# How Does a Small Binder Hold On to Flagellar Protein FlgN?

The target is the flagellar protein FlgN from Priestia.

Target sequence: MNVQEIQTILEKQVTLHKSLSVIVKEKTNFIIKQDVKALTASLQKEQSHIAAISALETKRIEAMEKSGHAARSIEEIAGSFSEYSILIPFQKQLIDIIQDIKYANDLNNQLLTQSLQLIHTELDLLVPSKRENSFNYTKTNNRSFQSNSIFNSKA

Starting binder sequence: MSKIEEKEELKKLIKTLIEIQNMSDLVTIMVYFGIKDDGSKKSKEAKKIIKKYKKVVDKLEKKL

This is the structural model for those sequences.
């Protein structure tokens, strides 16, 4: 019973991550083209997937707690209890898809950062008074999230 | 809309895209550790970092 609930949640996670992978990979071309309409639609789809994935992960944690495996990973319980070994194929699928998404996100982050730098240069050329204001480092504190990405901070 | 206004709007969109992409990274790494965490000291340290970033992401989600 509890294994089947966890399996169902992992199946939905695989489906959502496959869909997210497509969205993230398609976004690369939209960033290069600066396609505002396509980027806006991609943003909305990505937000929906993030919310759904987060909700499913919460449900998976709750299901693990009900099964007496609080704070344990799928790898840990499948290694200790043979009835949970049925979850291993979904674990392997998720690991592969997450790595694909990470690679695509890293590429897109580089392209988005470059596009932002280009826009700043274009604005400086269009507004002469802004060309004189080179000492202003208070653009936004939001840049801290780019430098604090979990995947980038592990280096 | 002027060229300046168009570039300012695109700038805002790109900044939002970066924020959403950071949320995507956080959520997928949370799932990764839910399925792959081996209970090691490195895994425990990574989970602390993830908790810290989740608080930041939660604040940003309420803005969006």
């Amino acid at each position: 019973m509890n294994v089947q609930e966890i399996q169902t949640i992992l199946e939905k996670q695989v489906t959502l991550h496959k869909s997210l992978s497509v969205i993230v990979k398609e976004k690369t071309n939209f960033i290069i083209k600066q396609d505002v309409k396509a980027l806006t639609a991609s943003l909305q789809k990505e937000q929906s997937h993030i919310a759904a994935i987060s909700a499913l992960e919460t449900k998976r944690i709750e299901a693990m707690e009900k099964s007496g495996h609080a704070a344990r990973s799928i790898e840990e319980i499948a290694g200790s209890f043979s009835e949970y070994s049925i979850l291993i194929p979904f674990q392997k699928q998720l690991i592969d898809i997450i790595q694909d998404i990470k690679y695509a996100n890293d590429l897109n982050n580089q392209l988005l950062t470059q596009s932002l730098q280009l826009i700043h240069t274009e604005l400086d050329l269009l507004v002469p008074s802004k060309r004189e204001n080179s000492f202003n480092y208070t653009k936004t504190n939001n840049r801290s999230f780019q430098s604090n990405s979990i995947f980038n901070s592990k280096a | 809309m002027s060229k300046i206004e168009e570039k300012e709007e695109l700038k805002k969109l790109i900044k939002t895209l970066i924020e959403i992409q950071n949320m995507s990274d956080l959520v997928t790494i949370m799932v990764y550790f839910g399925i792959k965490d081996d209970g090691s000291k490195k895994s425990k340290e990574a989970k602390k970092i993830i908790k810290k970033y989740k608080k930041v992401v939660d604040k940003l989600e309420k803005k969006l």

Structures and outcomes here are all computed, not measured: each label sums up how a structure prediction model sees the interface, not what a lab has found.

## 1. I14L + D37G

What happens when the binder's I14 becomes leucine and its D37 becomes glycine? I14, on the first helix, rests against target residues L112, S115 and L116. D37, in the loop after that helix, only grazes the target's S73.

Prediction: the design is predicted to bind about as tightly as the parent sequence, which stays in place. L14 keeps all three contacts and adds target I119, while G37 lightly meets A71, R72 and S73. Leucine and isoleucine are alike in size and greasiness, which probably explains why so little changes.

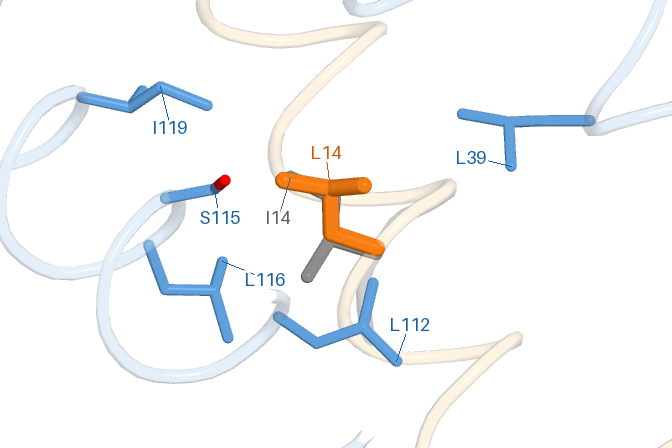
Close-up of I14L, with the old side chain in gray, the new one in orange and target residues L39, L112, S115, L116 and I119 in blue. Only one of the repeated predictions is pictured each time, with dashes for its possible hydrogen bonds; only those that persist from model to model count as bonds in the text.

## 2. I20Y + V31N + Y32I

Can three neighbors along the first helix change together? In the parent sequence, I20 lies on target residues L43, E46 and Q47, V31 on H17, E57 and I98, and Y32 on I95.

Prediction: this design is predicted to bind much more weakly, and the parent sequence is kept. The model settles on no trustworthy placement for the new side chains, so there are no contacts to explain the drop. Asparagine puts a polar group where valine was greasy, a plausible cost, but the three replacements cannot be told apart.

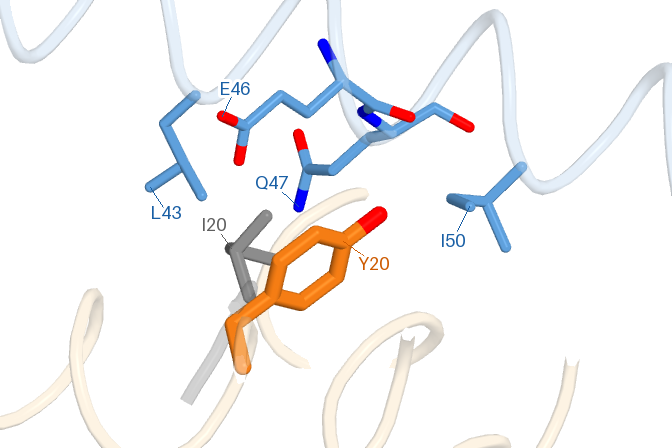
Close-up of I20Y beside target residues L43, E46, Q47 and I50.

## 3. L17Y + Q21I

What if a greasy residue gains a hydroxyl while a polar one turns greasy? The binder's L17 sits against target residues L39, L43 and L112. One helical turn on, Q21 touches N105, N108 and N109, and its side chain hydrogen-bonds to the backbone of N105.

Prediction: the pair is predicted to bind more tightly, and it becomes the new parent sequence. Y17 keeps its three leucine contacts and adds hydrogen bonds to target T40 and to the backbone of V36. I21 still touches the three asparagines but gives up the hydrogen bond. The new bonds at position 17 may help, though neither replacement is tested alone.

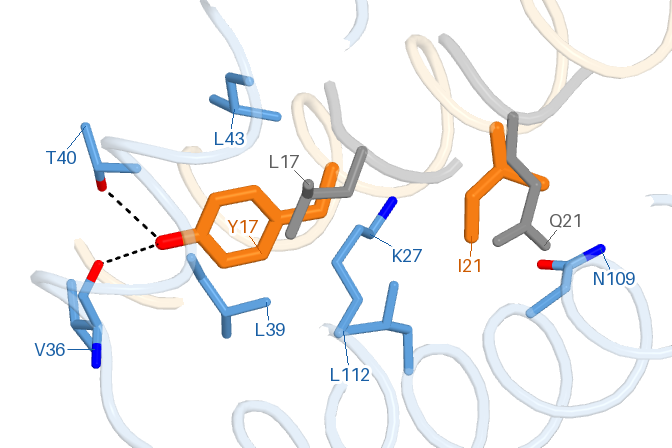
Close-up of L17Y and Q21I near target residues K27, V36, L39, T40, L43, N109 and L112.

## 4. V27L + L60F

Is there room for a slightly larger residue at position 27? The binder's V27, on the first helix, touches target residues I50, I53 and S54. L60, near the chain's far end, has no steady contact with the target.

Prediction: much weaker binding is predicted, so the parent sequence stays. Yet L27 keeps the same three contacts, and F60 gains one with target Q47. Elsewhere, the binder's D25 loses a salt bridge with K102 and T28 loses I101. These contacts do not fully account for so large a drop; leucine's extra bulk may fit poorly here.

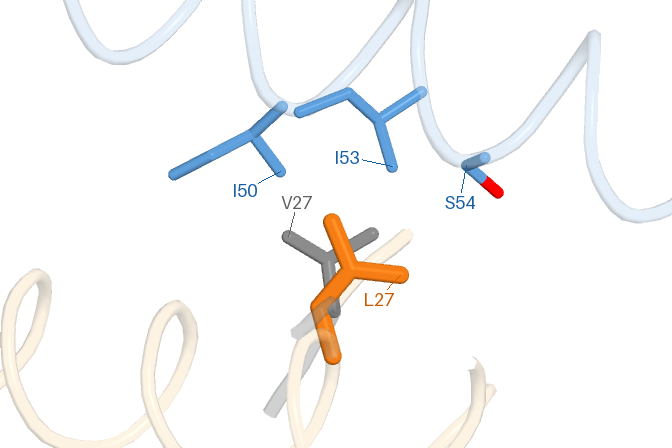
Close-up of V27L against target residues I50, I53 and S54.

## 5. Y17F + I21Y

Suppose the hydroxyl leaves position 17 and one appears at position 21. Y17 currently touches target L39, L43 and L112 and hydrogen-bonds to T40 and the V36 backbone; I21 lies along N105, N108 and N109. Does the exchange hold?

Prediction: the design is predicted to bind much more weakly, and the parent sequence is unchanged. F17 loses both hydrogen bonds but touches K27, L39, S42, L43 and L112. Y21 hydrogen-bonds to target D106 and loses N108. Tyrosine is much bulkier than isoleucine and may crowd position 21, although the two replacements are not separated.

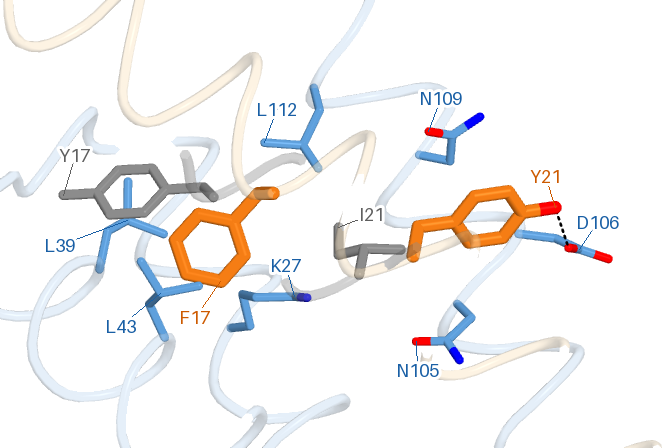
Close-up of Y17F and I21Y with target residues K27, L39, L43, N105, D106, N109 and L112.

## 6. M23D + S24I + T28L

How does the middle of the first helix respond to one added charge and two added greasy side chains? M23 grazes target I50. S24 touches I50 and hydrogen-bonds to N105, and T28 rests on I98 and I101.

Prediction: no real change in binding is predicted, and the parent sequence carries on. D23 still grazes I50, and L28 keeps both isoleucines. I24 loses the hydrogen bond but now touches target E46, I50 and N105. That wider greasy contact may offset the lost bond.

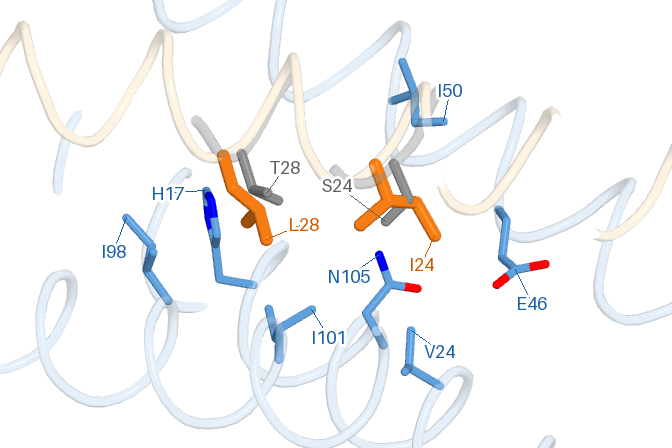
Close-up of S24I and T28L near target residues H17, V24, E46, I50, I98, I101 and N105.

## 7. V27M + D38Y

Would a long, flexible side chain do better at position 27? V27 again touches target I50, I53 and S54, while D38, in the loop, skims A71, R72 and S73.

Prediction: the design is predicted to bind much more weakly than the parent sequence, which remains. Neither new residue receives a reliable placement, so the contacts cannot say why. Methionine is longer than valine and may not fit the same space, but D38Y could also be responsible.

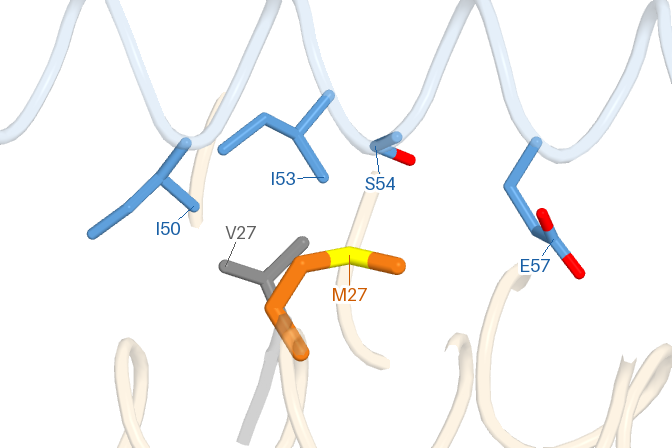
Close-up of V27M near target residues I50, I53, S54 and E57.

## 8. Y17A + I35L + L60F

What if position 17 shrinks to alanine while two other greasy positions are reshaped? Y17 holds target L39, L43 and L112, plus its hydrogen bonds to T40 and the V36 backbone. I35, near the end of the first helix, touches R60, Q91, L94 and I95. L60 has no steady contact.

Prediction: tighter binding is predicted, and this design becomes the parent sequence. A17 keeps only L43 and L112, L35 keeps all but I95, and F60 reaches target Q47. Meanwhile the binder's L13 gains V36 and L39, perhaps because the smaller alanine leaves it room. Credit cannot be divided among the three.

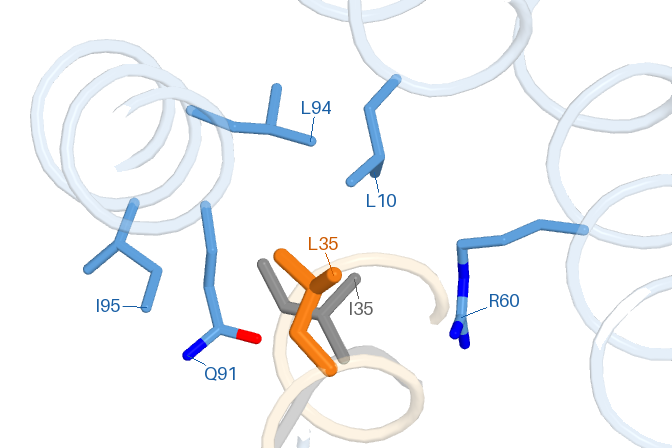
Close-up of I35L among target residues L10, R60, Q91, L94 and I95.

## 9. D37G + G39D

Can glycine and aspartate trade places in the loop? In the present parent sequence, D37 touches target A71 and pairs backbone to backbone with S73. G39 makes a similar backbone pairing with A71.

Prediction: the design is predicted to bind more weakly, so the parent sequence stays. Both backbone hydrogen bonds disappear: G37 only skims A71, R72 and S73, and D39 finds no steady contact. Losing that pairing is the likely cost.

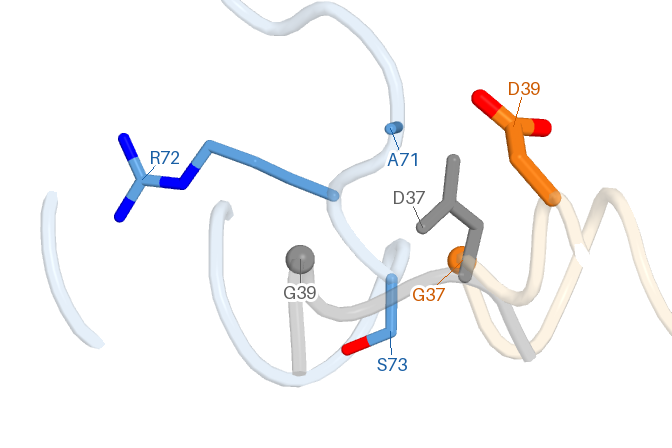
Close-up of D37G and G39D beside target residues A71, R72 and S73.

## 10. I20V + D38F

Does the loop gain from an aromatic ring? D38 merely skims target A71, R72 and S73. On the helix, I20 touches L43 and E46, and it is trimmed to valine at the same time.

Prediction: weaker binding is predicted, and the parent sequence is retained. V20 keeps its contacts and adds Q47. F38 finds plenty to touch, namely target M64, R72, I74 and I77, but neighboring D37 loses A71 and its backbone pairing with S73. The bulky ring may disturb the loop more than its new contacts repay.

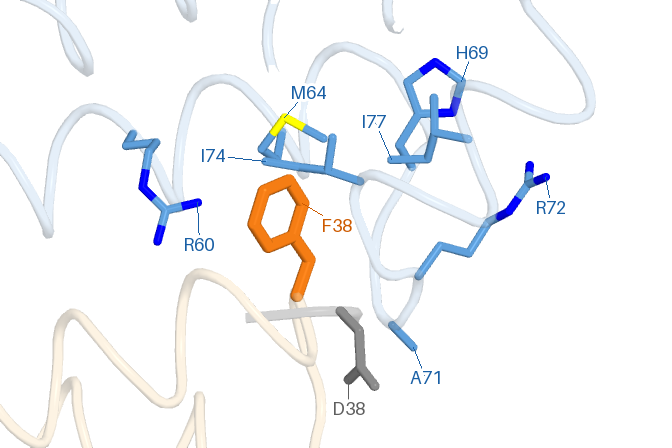
Close-up of D38F, with the old binder laid onto the new pose, near target residues R60, M64, H69, A71, R72, I74 and I77.

## 11. K7V + K12F + K54R

How much do three of the binder's lysines matter? K7 forms a salt bridge with target E122 and touches L123. K12 has no steady contact, and K54, on the second helix, grazes S54 and T58.

Prediction: binding is predicted to be about as tight as before, and the parent sequence stays. V7 still touches E122 and L123, F12 meets nothing steadily, and R54 hydrogen-bonds to target S54 and T58. The binder's K3 now forms a salt bridge with E122, which may make up for the charge lost at position 7.

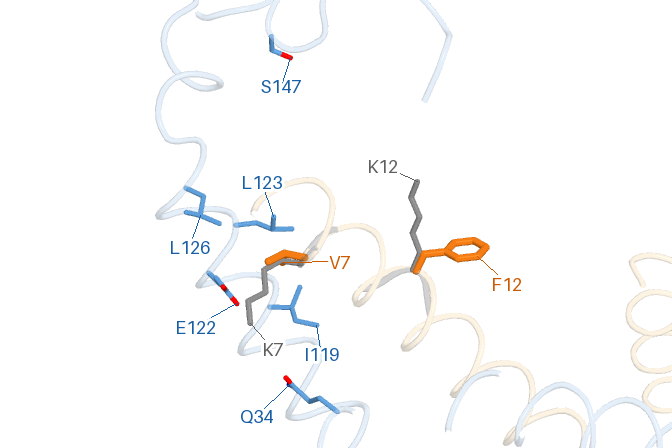
Close-up of K7V and K12F with target residues Q34, I119, E122, L123, L126 and S147.

## 12. M23I + L35S

Must position 35 be greasy? L35 lies against target R60, Q91 and L94, and M23 rests on I50.

Prediction: this design is predicted to bind far more weakly, leaving the parent sequence as it was. S35 forms backbone hydrogen bonds with target I74, E75 and Q91 but loses leucine's side-chain contacts; I23 only grazes I50. Serine is small and polar, so it probably cannot replace leucine's greasy contact, though M23I may contribute.

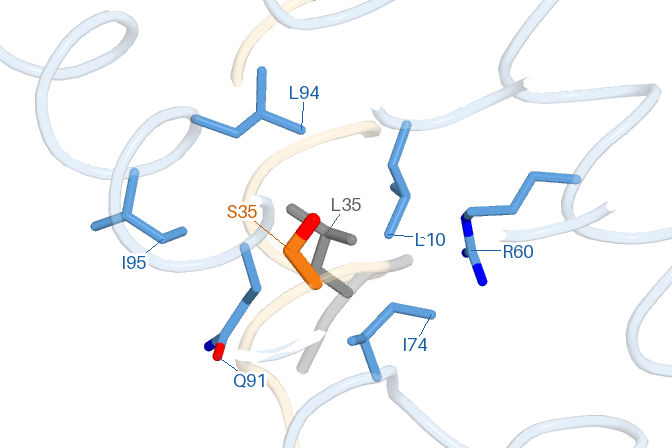
Close-up of L35S among target residues L10, R60, I74, Q91, L94 and I95.

## 13. T16F + G39V

Could a ring at position 16 grip the target better? T16, on the first helix, only skims target L43. G39 holds its backbone pairing with A71.

Prediction: the design is predicted to bind more weakly, and the parent sequence is kept. F16 does settle on target L43 and Q47, but the binder shifts in its pose. V39 loses its pairing with A71, and D37 loses both A71 and S73. The lost loop pairing probably outweighs the gain at position 16.

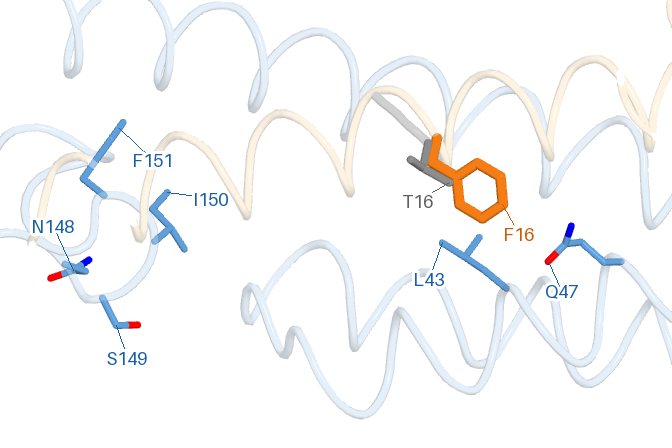
Close-up of T16F near target residues L43, Q47, N148, S149, I150 and F151.

## 14. K11I + D38L

What if a lysine and an aspartate both turn greasy? K11 lies along target L116 and I119, while D38 skims the A71 to S73 stretch.

Prediction: weaker binding is predicted, and the parent sequence stands. I11 keeps its contacts and adds H120, and L38 touches R72. But the binder's K3 loses L126, E8 loses L123 and L35 loses R60. Those scattered losses may outweigh the local gains.

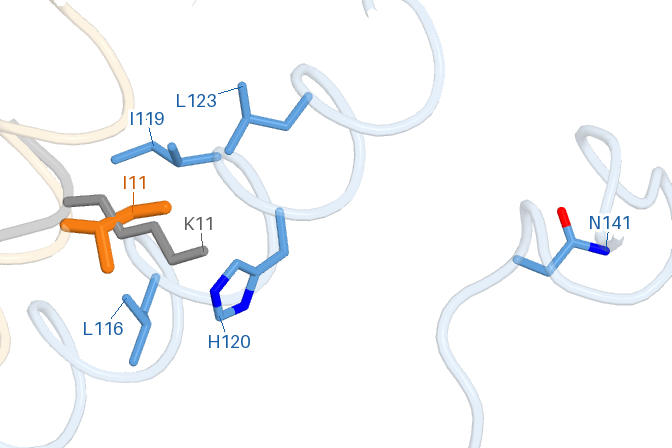
Close-up of K11I with target residues L116, I119, H120, L123 and N141.

## 15. I21H + S24I

Which side chain suits the target's asparagines? I21 touches N105, N108 and N109 without using its side chain for a hydrogen bond. S24 touches I50 and hydrogen-bonds to N105.

Prediction: the design is predicted to bind more tightly, and it becomes the parent sequence. H21's side chain hydrogen-bonds to N109 and to the backbone of N105, and its own backbone also bonds to N105. I24 trades its hydrogen bond for contact with target L20, E46, I50 and N105. Polar histidine plausibly suits polar asparagines, but the two replacements arrive together.

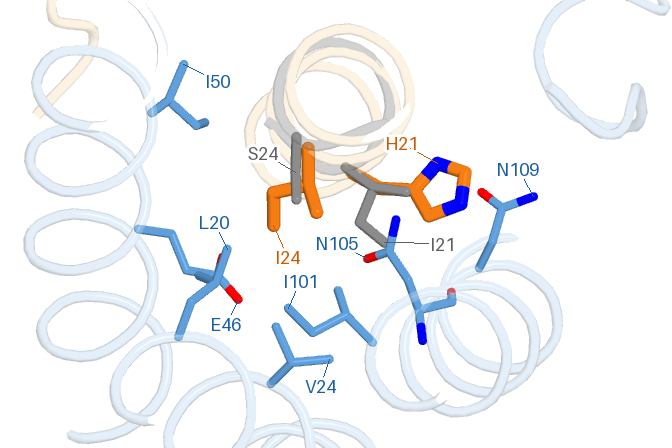
Close-up of I21H and S24I near target residues L20, V24, E46, I50, I101, N105 and N109.

## 16. L35I + D37G

Does the shape of the greasy residue at position 35 matter? L35 touches target R60, Q91 and L94. D37 rests on A71 and pairs with the S73 backbone.

Prediction: much weaker binding is predicted, so the parent sequence remains. I35 actually gains target I74 and I95 and a backbone hydrogen bond to Q91. G37, however, loses the pairing with S73, and G39 loses its own with A71. The broken loop pairing is the likelier cause, but L35I cannot be cleared.

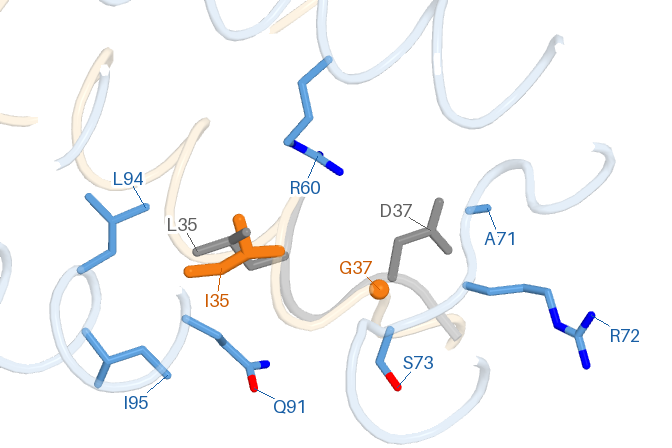
Close-up of L35I and D37G with target residues R60, A71, R72, S73, Q91, L94 and I95.

## 17. I20V + H21I + D37G

What if isoleucine returns to position 21? H21 hydrogen-bonds to target N105 and N109. I20 touches L43, E46 and Q47, and D37 keeps its contacts with A71 and S73.

Prediction: the design is predicted to bind much more weakly, and the parent sequence is unchanged. V20 loses Q47. I21 gains N108 and L112 but loses the side-chain hydrogen bonds, and G37 loses the pairing with S73. Fewer hydrogen bonds probably contribute, though the replacements are not separated.

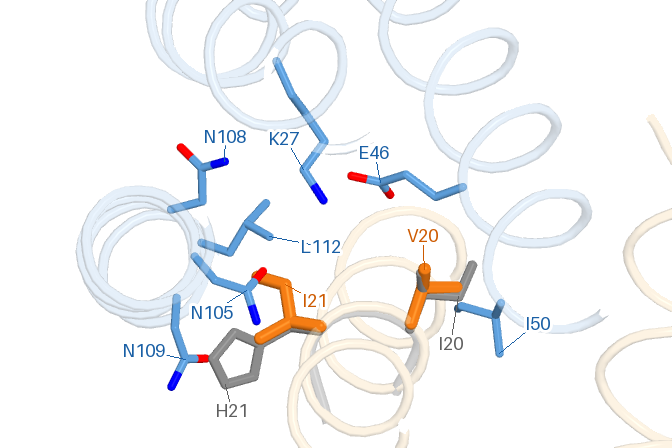
Close-up of I20V and H21I near target residues K27, E46, I50, N105, N108, N109 and L112.

## 18. I4T + D38R

Can both ends of the first helix's contact surface become more polar? I4, near the chain's start, rests on target L126. D38 skims A71, R72, S73 and E76.

Prediction: this design is predicted to bind much more weakly, and the parent sequence holds. T4 only grazes L123 and L126. R38 touches A71 and R72, while H21 loses its bond to the N105 backbone and L35 loses R60. Arginine brings positive charge beside the target's own R72, a possible penalty.

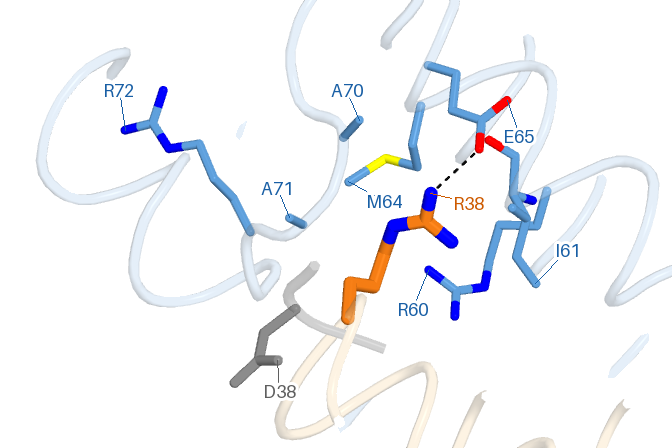
Close-up of D38R, with the old binder laid onto the new pose, near target residues R60, I61, M64, E65, A70, A71 and R72.

## The best design

The best design overall is the one made by I21H + S24I. Relative to the start it carries L17A, Q21H, S24I, I35L and L60F, and it is predicted to bind much more tightly.

Final binder sequence: MSKIEEKEELKKLIKTAIEIHNMIDLVTIMVYFGLKDDGSKKSKEAKKIIKKYKKVVDKFEKKL

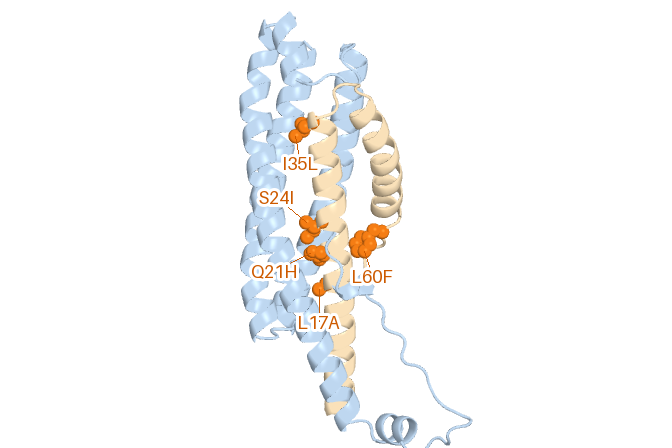
The whole final complex, with the target in pale blue, the binder in pale orange and the side chains that differ from the start as orange spheres.

## What this target wants from a binder

The predictions favor a first helix that carries most of the interface with greasy side chains. The binder's I4, L10, L13, I14, I18 and I20 meet target residues such as L126, I119, L39, L112 and L43, and leucine serves about as well as isoleucine at position 14. A small alanine at 17 and isoleucine at 24 both belong to the best design, though neither is tested alone.

Position 21 faces asparagines. Histidine, which can hydrogen-bond there, looks best; isoleucine is workable, and tyrosine is doubtful. Valine is the safe choice at 27, since both larger replacements coincide with large predicted losses. Leucine is favored at 35, where polar serine looks risky.

In the loop, D37 and G39 are best kept for their backbone pairing with target S73 and A71. D37G appears harmless only in the starting design, where D37 has not formed that pairing. Every replacement of D38, whether aromatic, greasy or positively charged, sits in a design predicted to be weaker, always with a partner that shares the doubt. At the edges, lysine at 7 can pair with target E122 but seems replaceable, and F60 adds contact with Q47.